# Editing a nanobody against ImuA

The target is the translesion DNA synthesis-associated protein ImuA from a Betaproteobacteria bacterium.

Target sequence: MQNKRDLLGLSTQLWWADGWPQSGAQRSIASGFQALDKQLPSGGWPCGALSELLSKQAGIGELRLLVPVLRQLTSQQKTVVLMSPPMLPYGPALACYGIDLQHLVIIKAKHLIDRLWAIEQCLRSNSLACILAWLPHTDLRPAIFRRLQLAAQQFEGPGFIFRPAAVQSQACAAPLRVLLSPGPQQSLGLRILKRRGPLHHDSLEIELPQSTQGLQLRALRLKAPAGEAPNASALQSGGASALAHHGASGQPLATSH

Starting nanobody, numbered sequentially along the chain: QVQLVESGGGLVQAGGSLRLSCAASGRTSSIFVMGWFRQAPGKEREIVGAILNTINLPYYADSVRGRVTISRDYAQNTVYLQMNSLKPEDTAVYYCAAGVNRLFVDFSFPEQYDYWGQGTQVTVSS

Co-folded model of the target and the binder:
Amino acid sequence: MQNKRDLLGLSTQLWWADGWPQSGAQRSIASGFQALDKQLPSGGWPCGALSELLSKQAGIGELRLLVPVLRQLTSQQKTVVLMSPPMLPYGPALACYGIDLQHLVIIKAKHLIDRLWAIEQCLRSNSLACILAWLPHTDLRPAIFRRLQLAAQQFEGPGFIFRPAAVQSQACAAPLRVLLSPGPQQSLGLRILKRRGPLHHDSLEIELPQSTQGLQLRALRLKAPAGEAPNASALQSGGASALAHHGASGQPLATSH
Amino acid sequence: QVQLVESGGGLVQAGGSLRLSCAASGRTSSIFVMGWFRQAPGKEREIVGAILNTINLPYYADSVRGRVTISRDYAQNTVYLQMNSLKPEDTAVYYCAAGVNRLFVDFSFPEQYDYWGQGTQVTVSS
Repeated sequence: MQNKRDLLGLSTQLWWADGWPQSGAQRSIASGFQALDKQLPSGGWPCGALSELLSKQAGIGELRLLVPVLRQLTSQQKTVVLMSPPMLPYGPALACYGIDLQHLVIIKAKHLIDRLWAIEQCLRSNSLACILAWLPHTDLRPAIFRRLQLAAQQFEGPGFIFRPAAVQSQACAAPLRVLLSPGPQQSLGLRILKRRGPLHHDSLEIELPQSTQGLQLRALRLKAPAGEAPNASALQSGGASALAHHGASGQPLATSH
Repeated sequence: QVQLVESGGGLVQAGGSLRLSCAASGRTSSIFVMGWFRQAPGKEREIVGAILNTINLPYYADSVRGRVTISRDYAQNTVYLQMNSLKPEDTAVYYCAAGVNRLFVDFSFPEQYDYWGQGTQVTVSS
């Protein structure tokens, strides 16, 4: 009766024995942070669903938040897509976290319409384990987000959508929405805005993972690789400090196209 | 290590259709992306479209979007470019390209493709 894909959901099998609907058991992948997993309704990032991650600025450790997931999936030789990140990730830094770059794909889509289409194709793929997609500050029609969430229901793994915090008030079909903020000593603050089940309004702070080279990586973040274009970091004094300036201006500094 | 052979080029009237094929041989398991470029006389080589090996994710240049479809036959290691509503401006030599680099910043950047075919001529008459 059960196929091999259902073996990962032993709790789902027990619920079948009781005759309850399978849709109530959400597949998930552990976040790598016990405190966060306790606040997630499925004990981890939902699979087969979108998670919207909101922040006022890039570079606050949002990619490091997902390092445990990326490390796990790429070490299993599963492919992860980064769709149109605002800054090109520094490969040596990612490798120092144990992410196998051979299974990491970076795609840039010039037009928003093409980017949205590409996200949907990734979510409908049976050969992709995870997608991280960045969307600009723009009003998305609610039907577009519903279409992406429907595609995500067919997806084996988690789908993450990064958006500016300014869109927090927009309707979003994603079942999980989290506001990210910088915390002290390179921690990351999280506040769950929307989840399945009862909502807690408590903020959570997590200490982001470090490698044996974590101190070097913190120092290197002040020097951002050239491919990330100048941002607002102190090391990029004067000029076009790149692109972390996303916001209410109609012109994101980095990769608007 | 990888060899690409284009076929299906030729002469077609404006408004017509043409299907190009690119067969890959050799170490095809290393191929991550396959794409089509074109070069008209006196112009730079430009992207037409590309598709990733691990997911069915096609990319199309703005100048051809809506008129072309790229697809793959994984069993035969072949990529196809279906072109419809052809215009005289589509006249060019069409090249198949393949890349093995999984960190792919821009589909349109020819230097990110490691292997190239010899090209096939497409001529669109008015």

Every structure and binding outcome described here is predicted by computation, not measured.

## Design 1: T54E/L57E

Two CDR2 residues become glutamate. Thr54 grazes the target's Ser125 and Ser127, while Leu57 rests against its Trp117, Ala118 and Gln121.

This variant is predicted to bind less tightly than the starting nanobody, which remains the incumbent, or best design so far. No reliable pose emerges. Putting a charge against a partly nonpolar surface is a plausible cost, although neither edit is tested alone.

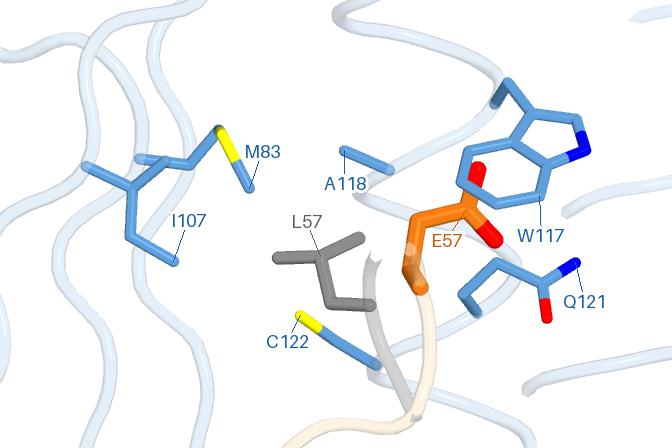
L57E laid onto the earlier pose near the target's Trp117, Ala118 and Gln121, with the old side chain gray, the new one orange and target residues blue. Throughout, dashed lines are the polar contacts of just the one model drawn; the text goes by what most predictions agree on, which may be fewer bonds.

## Design 2: R102M/V105F

In CDR3, Arg102 hydrogen-bonds to the backbone of the target's Gln102, and the binder's Val105 lightly touches target residues Ile106 and Lys108.

With R102M/V105F included, the binder is expected to underperform the incumbent, and the pair is dropped. Its placement is uncertain. Methionine cannot supply arginine's hydrogen bond and phenylalanine may be too bulky, so either could be responsible.

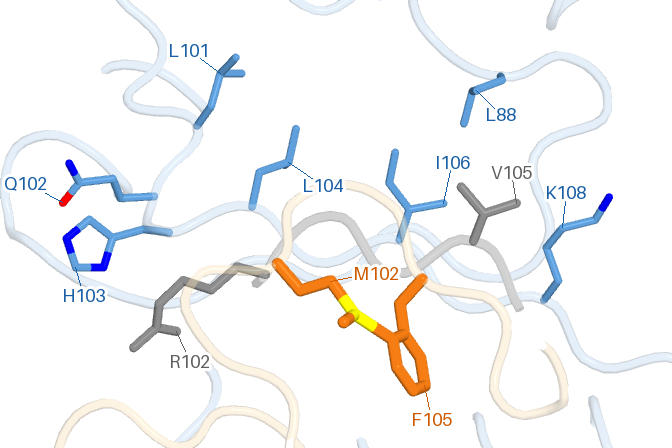
R102M/V105F laid onto the earlier pose near the target's Gln102, Ile106 and Lys108.

## Design 3: I55F/V105I

Both side chains grow. Ile55 in CDR2 skims the target's Val81, Cys122, Ser125, Ser127 and Leu128, and the binder's Val105 brushes target residues Ile106 and Lys108.

Upon these edits, the modelled complex forms about as readily, and the incumbent stays. In a shifted pose, Phe55 lies against the target's Thr79, Val81 and Val105. Ile105 forms backbone hydrogen bonds with the target's Ile106 and Lys108, the binder's Leu103 also pairs with Ile106, and its Phe104 meets Lys108. These added contacts bring no evident net gain.

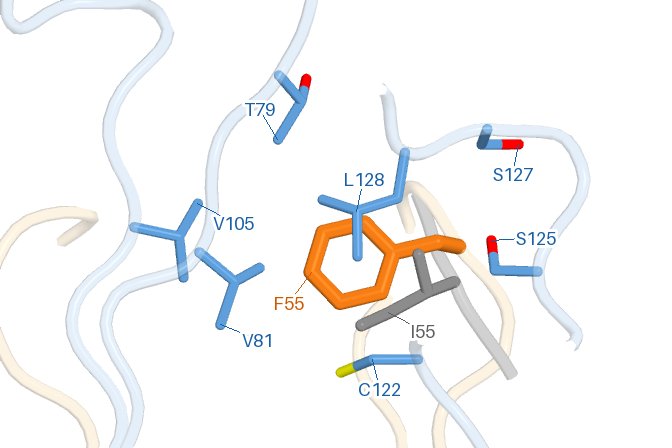
I55F beside the target's Thr79, Val81 and Val105.

## Design 4: M34V/F104Y

Met34 in CDR1 has no lasting contact with ImuA, and Phe104 in CDR3 only just reaches the target's Ile106.

The computed outcome is positive for binding, and this design becomes the incumbent. The pose shifts, Tyr104 settles against the target's Leu88, Ile106 and Lys108, and the binder's Leu103 gains a backbone hydrogen bond with Ile106. Better seating of CDR3 along the target strand is a likely reason. Val34 makes no steady contact but could contribute through the nanobody's own packing.

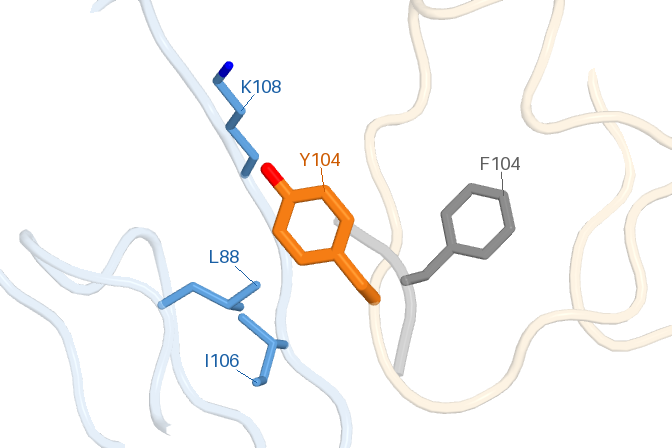
F104Y with the target's Leu88, Ile106 and Lys108.

## Design 5: V105S

The incumbent's Val105 forms backbone-to-backbone hydrogen bonds with the target's Ile106 and Lys108. Serine makes its side chain smaller and polar.

The variant is predicted to bind far less tightly than the incumbent and is set aside. It has no dependable pose. Although the hydrogen bonds belong to the backbone, valine's branched, nonpolar side chain probably favors the extended shape they need and shelters them from water.

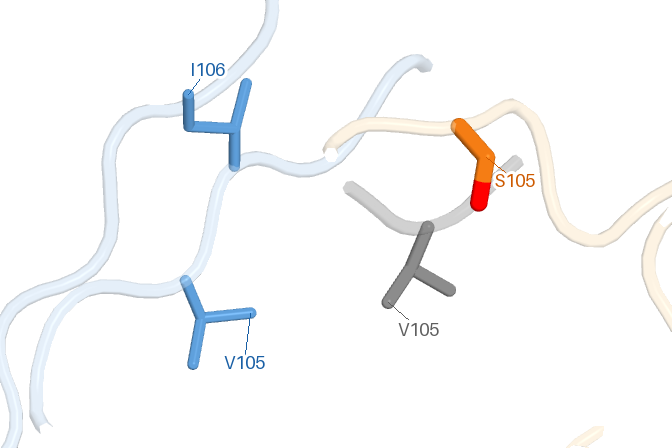
V105S laid onto the earlier pose beside the target's Val105 and Ile106.

## Design 6: Y59H

Tyr59 in CDR2 leans on the target's Asp114 and hydrogen-bonds to it. Histidine offers a smaller ring that can also form hydrogen bonds.

As long as it carries Y59H, the binder is expected to trail the incumbent, so tyrosine stays. The complex cannot be modelled with confidence. Histidine may lack tyrosine's reach and packing surface against this target helix.

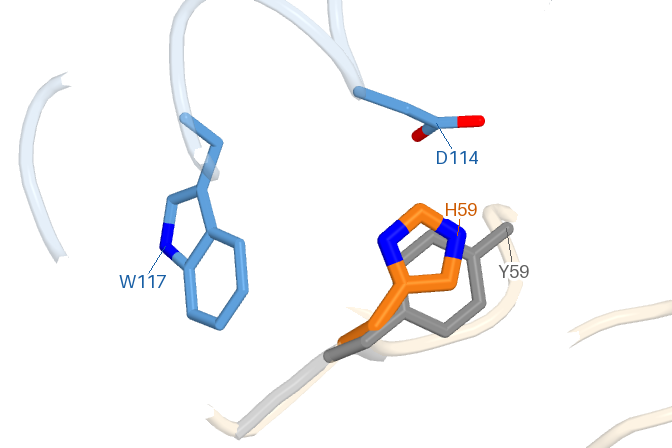
Y59H laid onto the earlier pose near the target's Asp114 and Trp117.

## Design 7: I55F/L103P

Ile55 now nestles against the target's Thr79, Ser127 and Leu128, with a backbone hydrogen bond to Ser125. The binder's Leu103 both packs against the target's Ile106 and pairs with its backbone.

After these edits, the complex is predicted to form far less readily, and neither is kept. No clear pose is found. Proline is the likelier cause, since it lacks an amide hydrogen and fits poorly into paired strands, whereas Phe55 appears tolerable in the different setting of design 3.

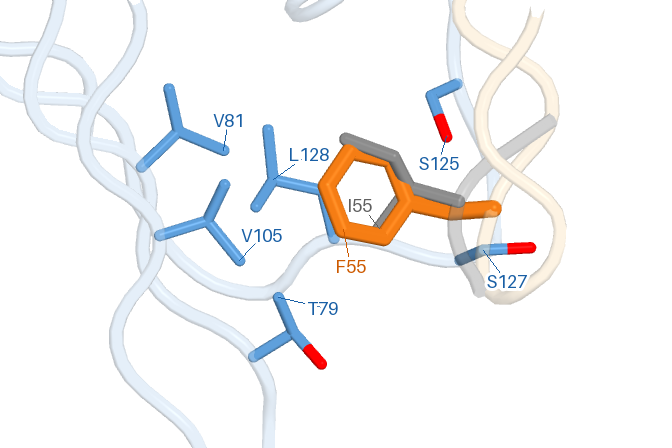
I55F laid onto the earlier pose among the target's Thr79, Ser125, Ser127 and Leu128.

## Design 8: T54K/Y59H

Lysine replaces Thr54, which has only glancing contact with the target's Ser127. Histidine again replaces Tyr59, the partner of the target's Asp114.

Computed against the incumbent, the pair is negative for binding and is discarded. The binding geometry is unresolved. Y59H alone gives a similar result, so lysine offers no apparent rescue.

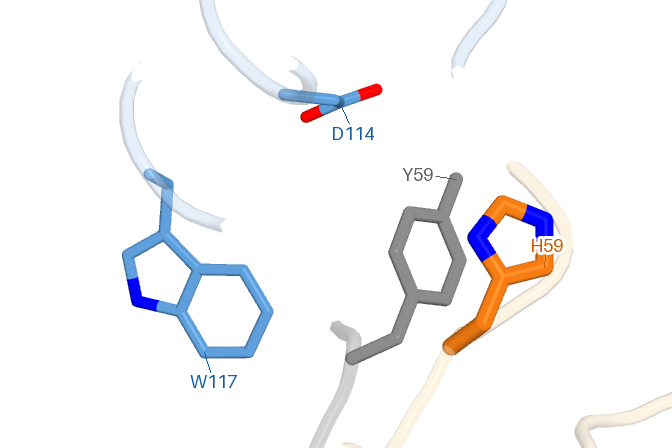
Y59H with the target's Asp114 and Trp117.

## Design 9: L103S/Y104F

Leu103 holds the target's Ile106 through packing and backbone pairing, and neighboring Tyr104 covers the target's Leu88, Ile106 and Lys108.

This variant has far weaker predicted binding than the incumbent, which stands. It adopts no convincing pose. Serine gives up leucine's nonpolar surface and phenylalanine lacks tyrosine's hydroxyl, and either loss could loosen CDR3.

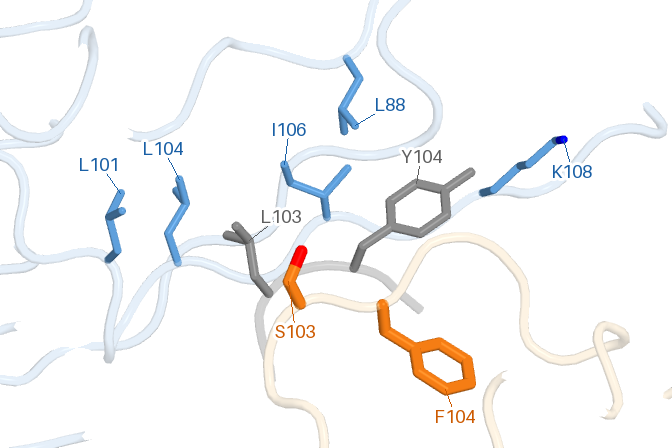
L103S/Y104F laid onto the earlier pose near the target's Leu88, Leu104, Ile106 and Lys108.

## Design 10: R102E

This edit reverses the charge of the binder's Arg102, which hydrogen-bonds to the backbone of the target's Gln102.

With glutamate here, predicted binding falls short of the incumbent's, so arginine is retained. Glu102 finds no steady partner, the pose moves, and the binder's Phe32 leaves the target's Val105. Glutamate cannot donate a hydrogen bond to a backbone carbonyl. These losses apparently outweigh relief of a like-charge approach between the binder's Asp62 and the target's Asp114.

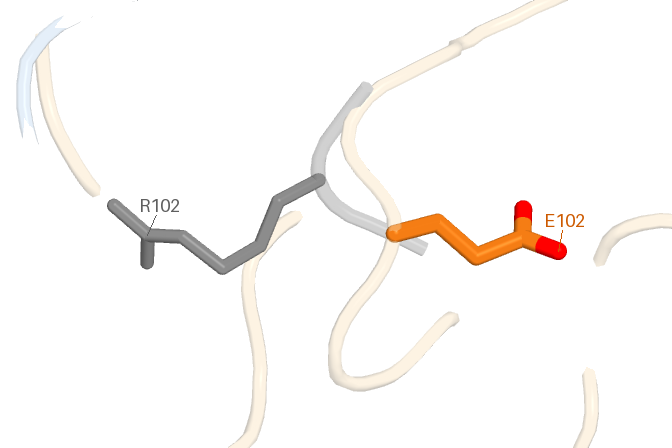
R102E with the old binder laid onto the new pose and no target residue close enough to draw.

## Design 11: I55T/F109N

Two nonpolar residues become polar. Ile55 contacts the target's Thr79, Ser125, Ser127 and Leu128, while Phe109 in CDR3 has no persistent target contact.

Upon I55T/F109N, the modelled complex forms far more readily, making this the new incumbent. Thr55 keeps the packing against Thr79, Ser127 and Leu128, and its backbone hydrogen bond moves from the target's Ser125 to Ser127. The binder's Asp62 no longer lies close to the target's Asp114. Threonine may better suit these partly polar loops, but Asn109, though without steady contact, could act indirectly, so the credit belongs to the pair.

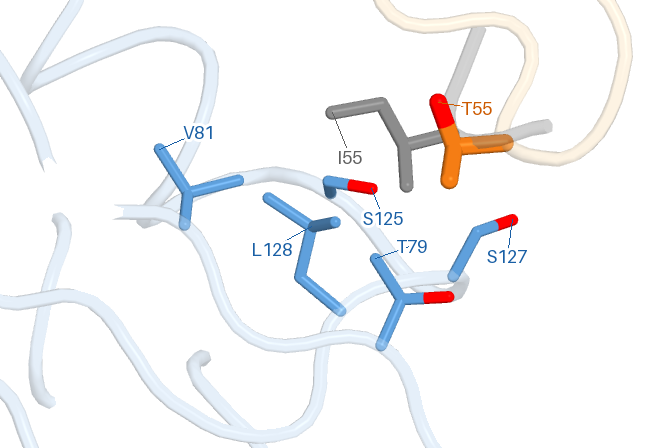
I55T among the target's Thr79, Ser125, Ser127 and Leu128.

## Design 12: Y59E/F107Y

Tyr59 now rests on the target's Trp117, and Phe107 in CDR3 sits against the target's Ile107.

The computed effect on binding is strongly negative, leaving the incumbent in place. No trustworthy pose results. Glutamate removes an aromatic partner for Trp117 and may repel the target's Asp114, while Tyr107 could bring a hydroxyl into a nonpolar contact.

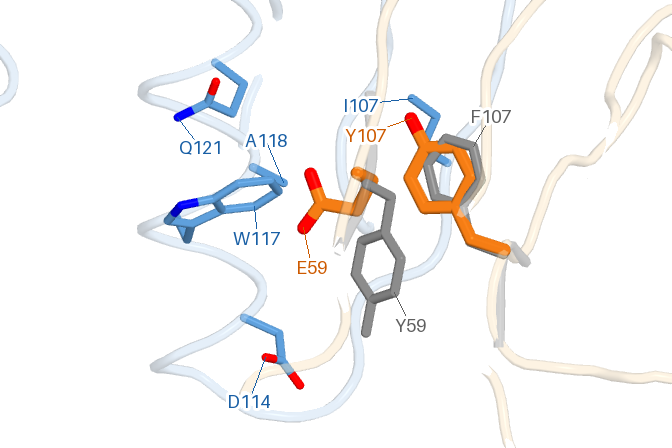
Y59E/F107Y laid onto the earlier pose near the target's Ile107, Asp114 and Trp117.

## Design 13: Y59W

A larger aromatic ring replaces Tyr59 beside the target's Trp117.

The tryptophan variant is predicted to bind less tightly than the incumbent and is not kept. Trp59 touches both Asp114 and Trp117 on the target. However, the binder's Thr55 loses its packing against the target's Ser127, and Arg102 loses its hydrogen bond to the target's Gln102. Accommodating the bigger ring seems to disturb contacts elsewhere.

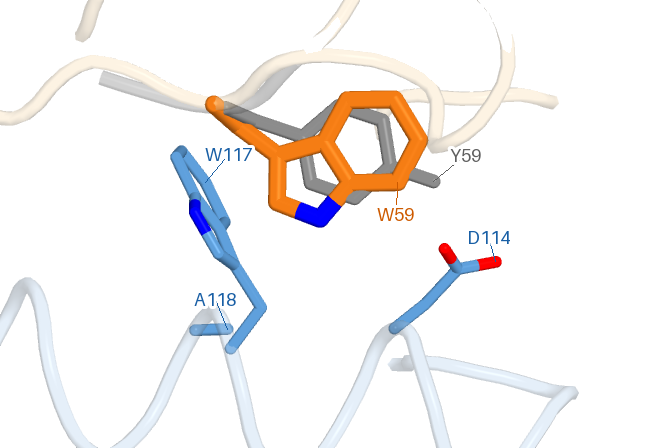
Y59W near the target's Asp114, Trp117 and Ala118, with the old binder laid onto the new pose.

## Design 14: V100L

Val100 in CDR3 makes no sustained contact with the target. Leucine adds one carbon.

With V100L included, the binder is expected to outbind the incumbent, and it takes its place. Leu100 has no steady target partner either, so contacts do not explain the gain. An effect on the loop's own shape is possible.

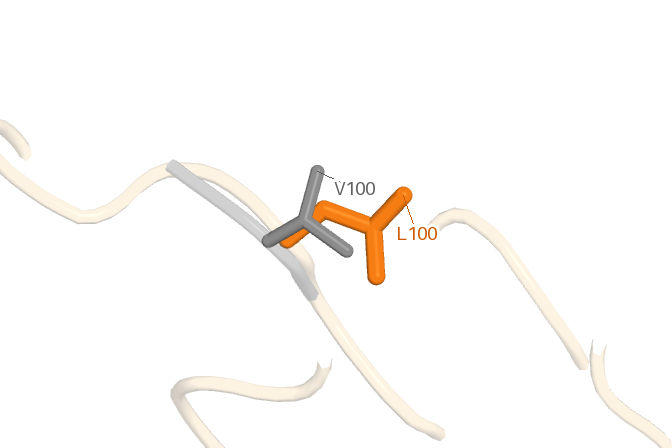
V100L, with no target residue close enough to draw.

## Design 15: V105T/D106N

The binder's Val105 pairs with the backbone of the target's Ile106 and Lys108, and its Asp106 lies against that lysine. Both edits roughly preserve shape.

Upon this change, the complex is predicted to form far less readily, and the incumbent holds. Thr105 keeps the backbone bonds, but Asn106 scarcely reaches Lys108. In the shifted pose, the binder's Leu103 loses its hold on Ile106, and Thr55 stops packing against the target's Ser127. The binder's Leu52 gains contact with the target's Ile107, while its Asp62 again approaches the target's Asp114. Added polarity at position 105, lost attraction to Lys108, or both may be responsible.

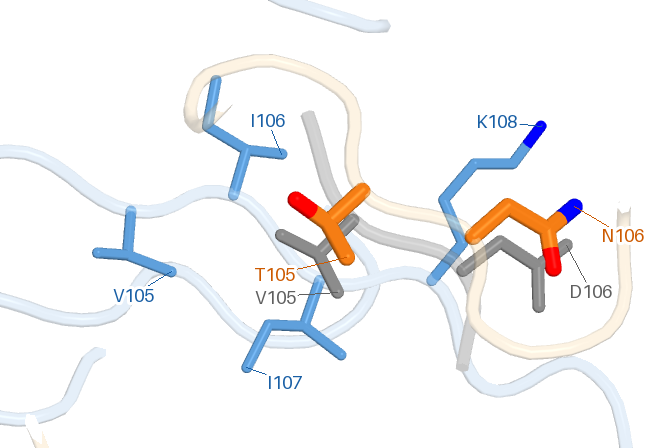
V105T/D106N beside the target's Val105, Ile106, Ile107 and Lys108.

## What ImuA asks of a binder

Design 14 is the best overall. It carries M34V/I55T/V100L/F104Y/F109N and has a confidently modelled interface, with far better predicted binding than the starting nanobody.

Final sequence: QVQLVESGGGLVQAGGSLRLSCAASGRTSSIFVVGWFRQAPGKEREIVGAILNTTNLPYYADSVRGRVTISRDYAQNTVYLQMNSLKPEDTAVYYCAAGLNRLYVDFSNPEQYDYWGQGTQVTVSS

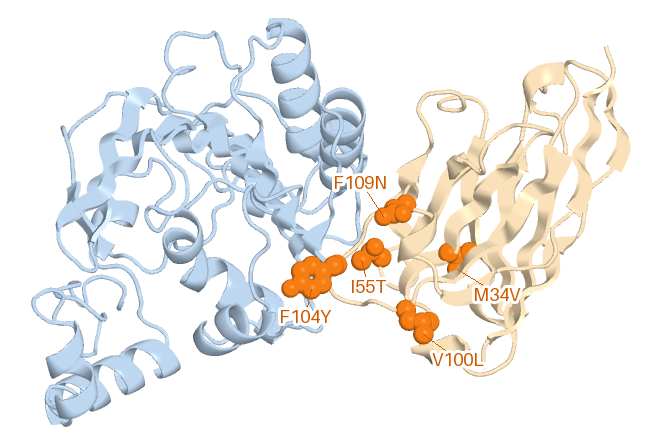
The whole final complex, with the target pale blue, the binder pale orange and side chains that differ from the start as orange spheres.

The predictions favor a CDR3 that pairs its backbone with the target's Ile106 and Lys108 and surrounds those bonds with largely nonpolar packing. On the binder, this means leucine at 103, a branched nonpolar residue at 105, and tyrosine at 104, which in the final model also hydrogen-bonds to the backbone of the target's Pro89. Alongside, the binder's Phe32, Asp106 and Phe107 meet the target's Val105, Lys108 and Ile107, respectively.

On the target's helical surface, Gln121 and Cys122 receive the binder's Leu57, Trp117 meets the framework's Tyr60 and Arg65, and Asp114 forms a salt bridge with that arginine. Elsewhere on the binder, the predictions prefer tyrosine at 59 and arginine at 102. They also favor Leu100 and, as parts of paired edits, Val34, Asn109 and a compact Thr55 against the target's loops.

The models argue against a small polar residue at binder position 105, an acid at 102, and histidine or tryptophan at 59. Paired edits also cast doubt on proline or serine at 103 and on glutamate at 57 or 59.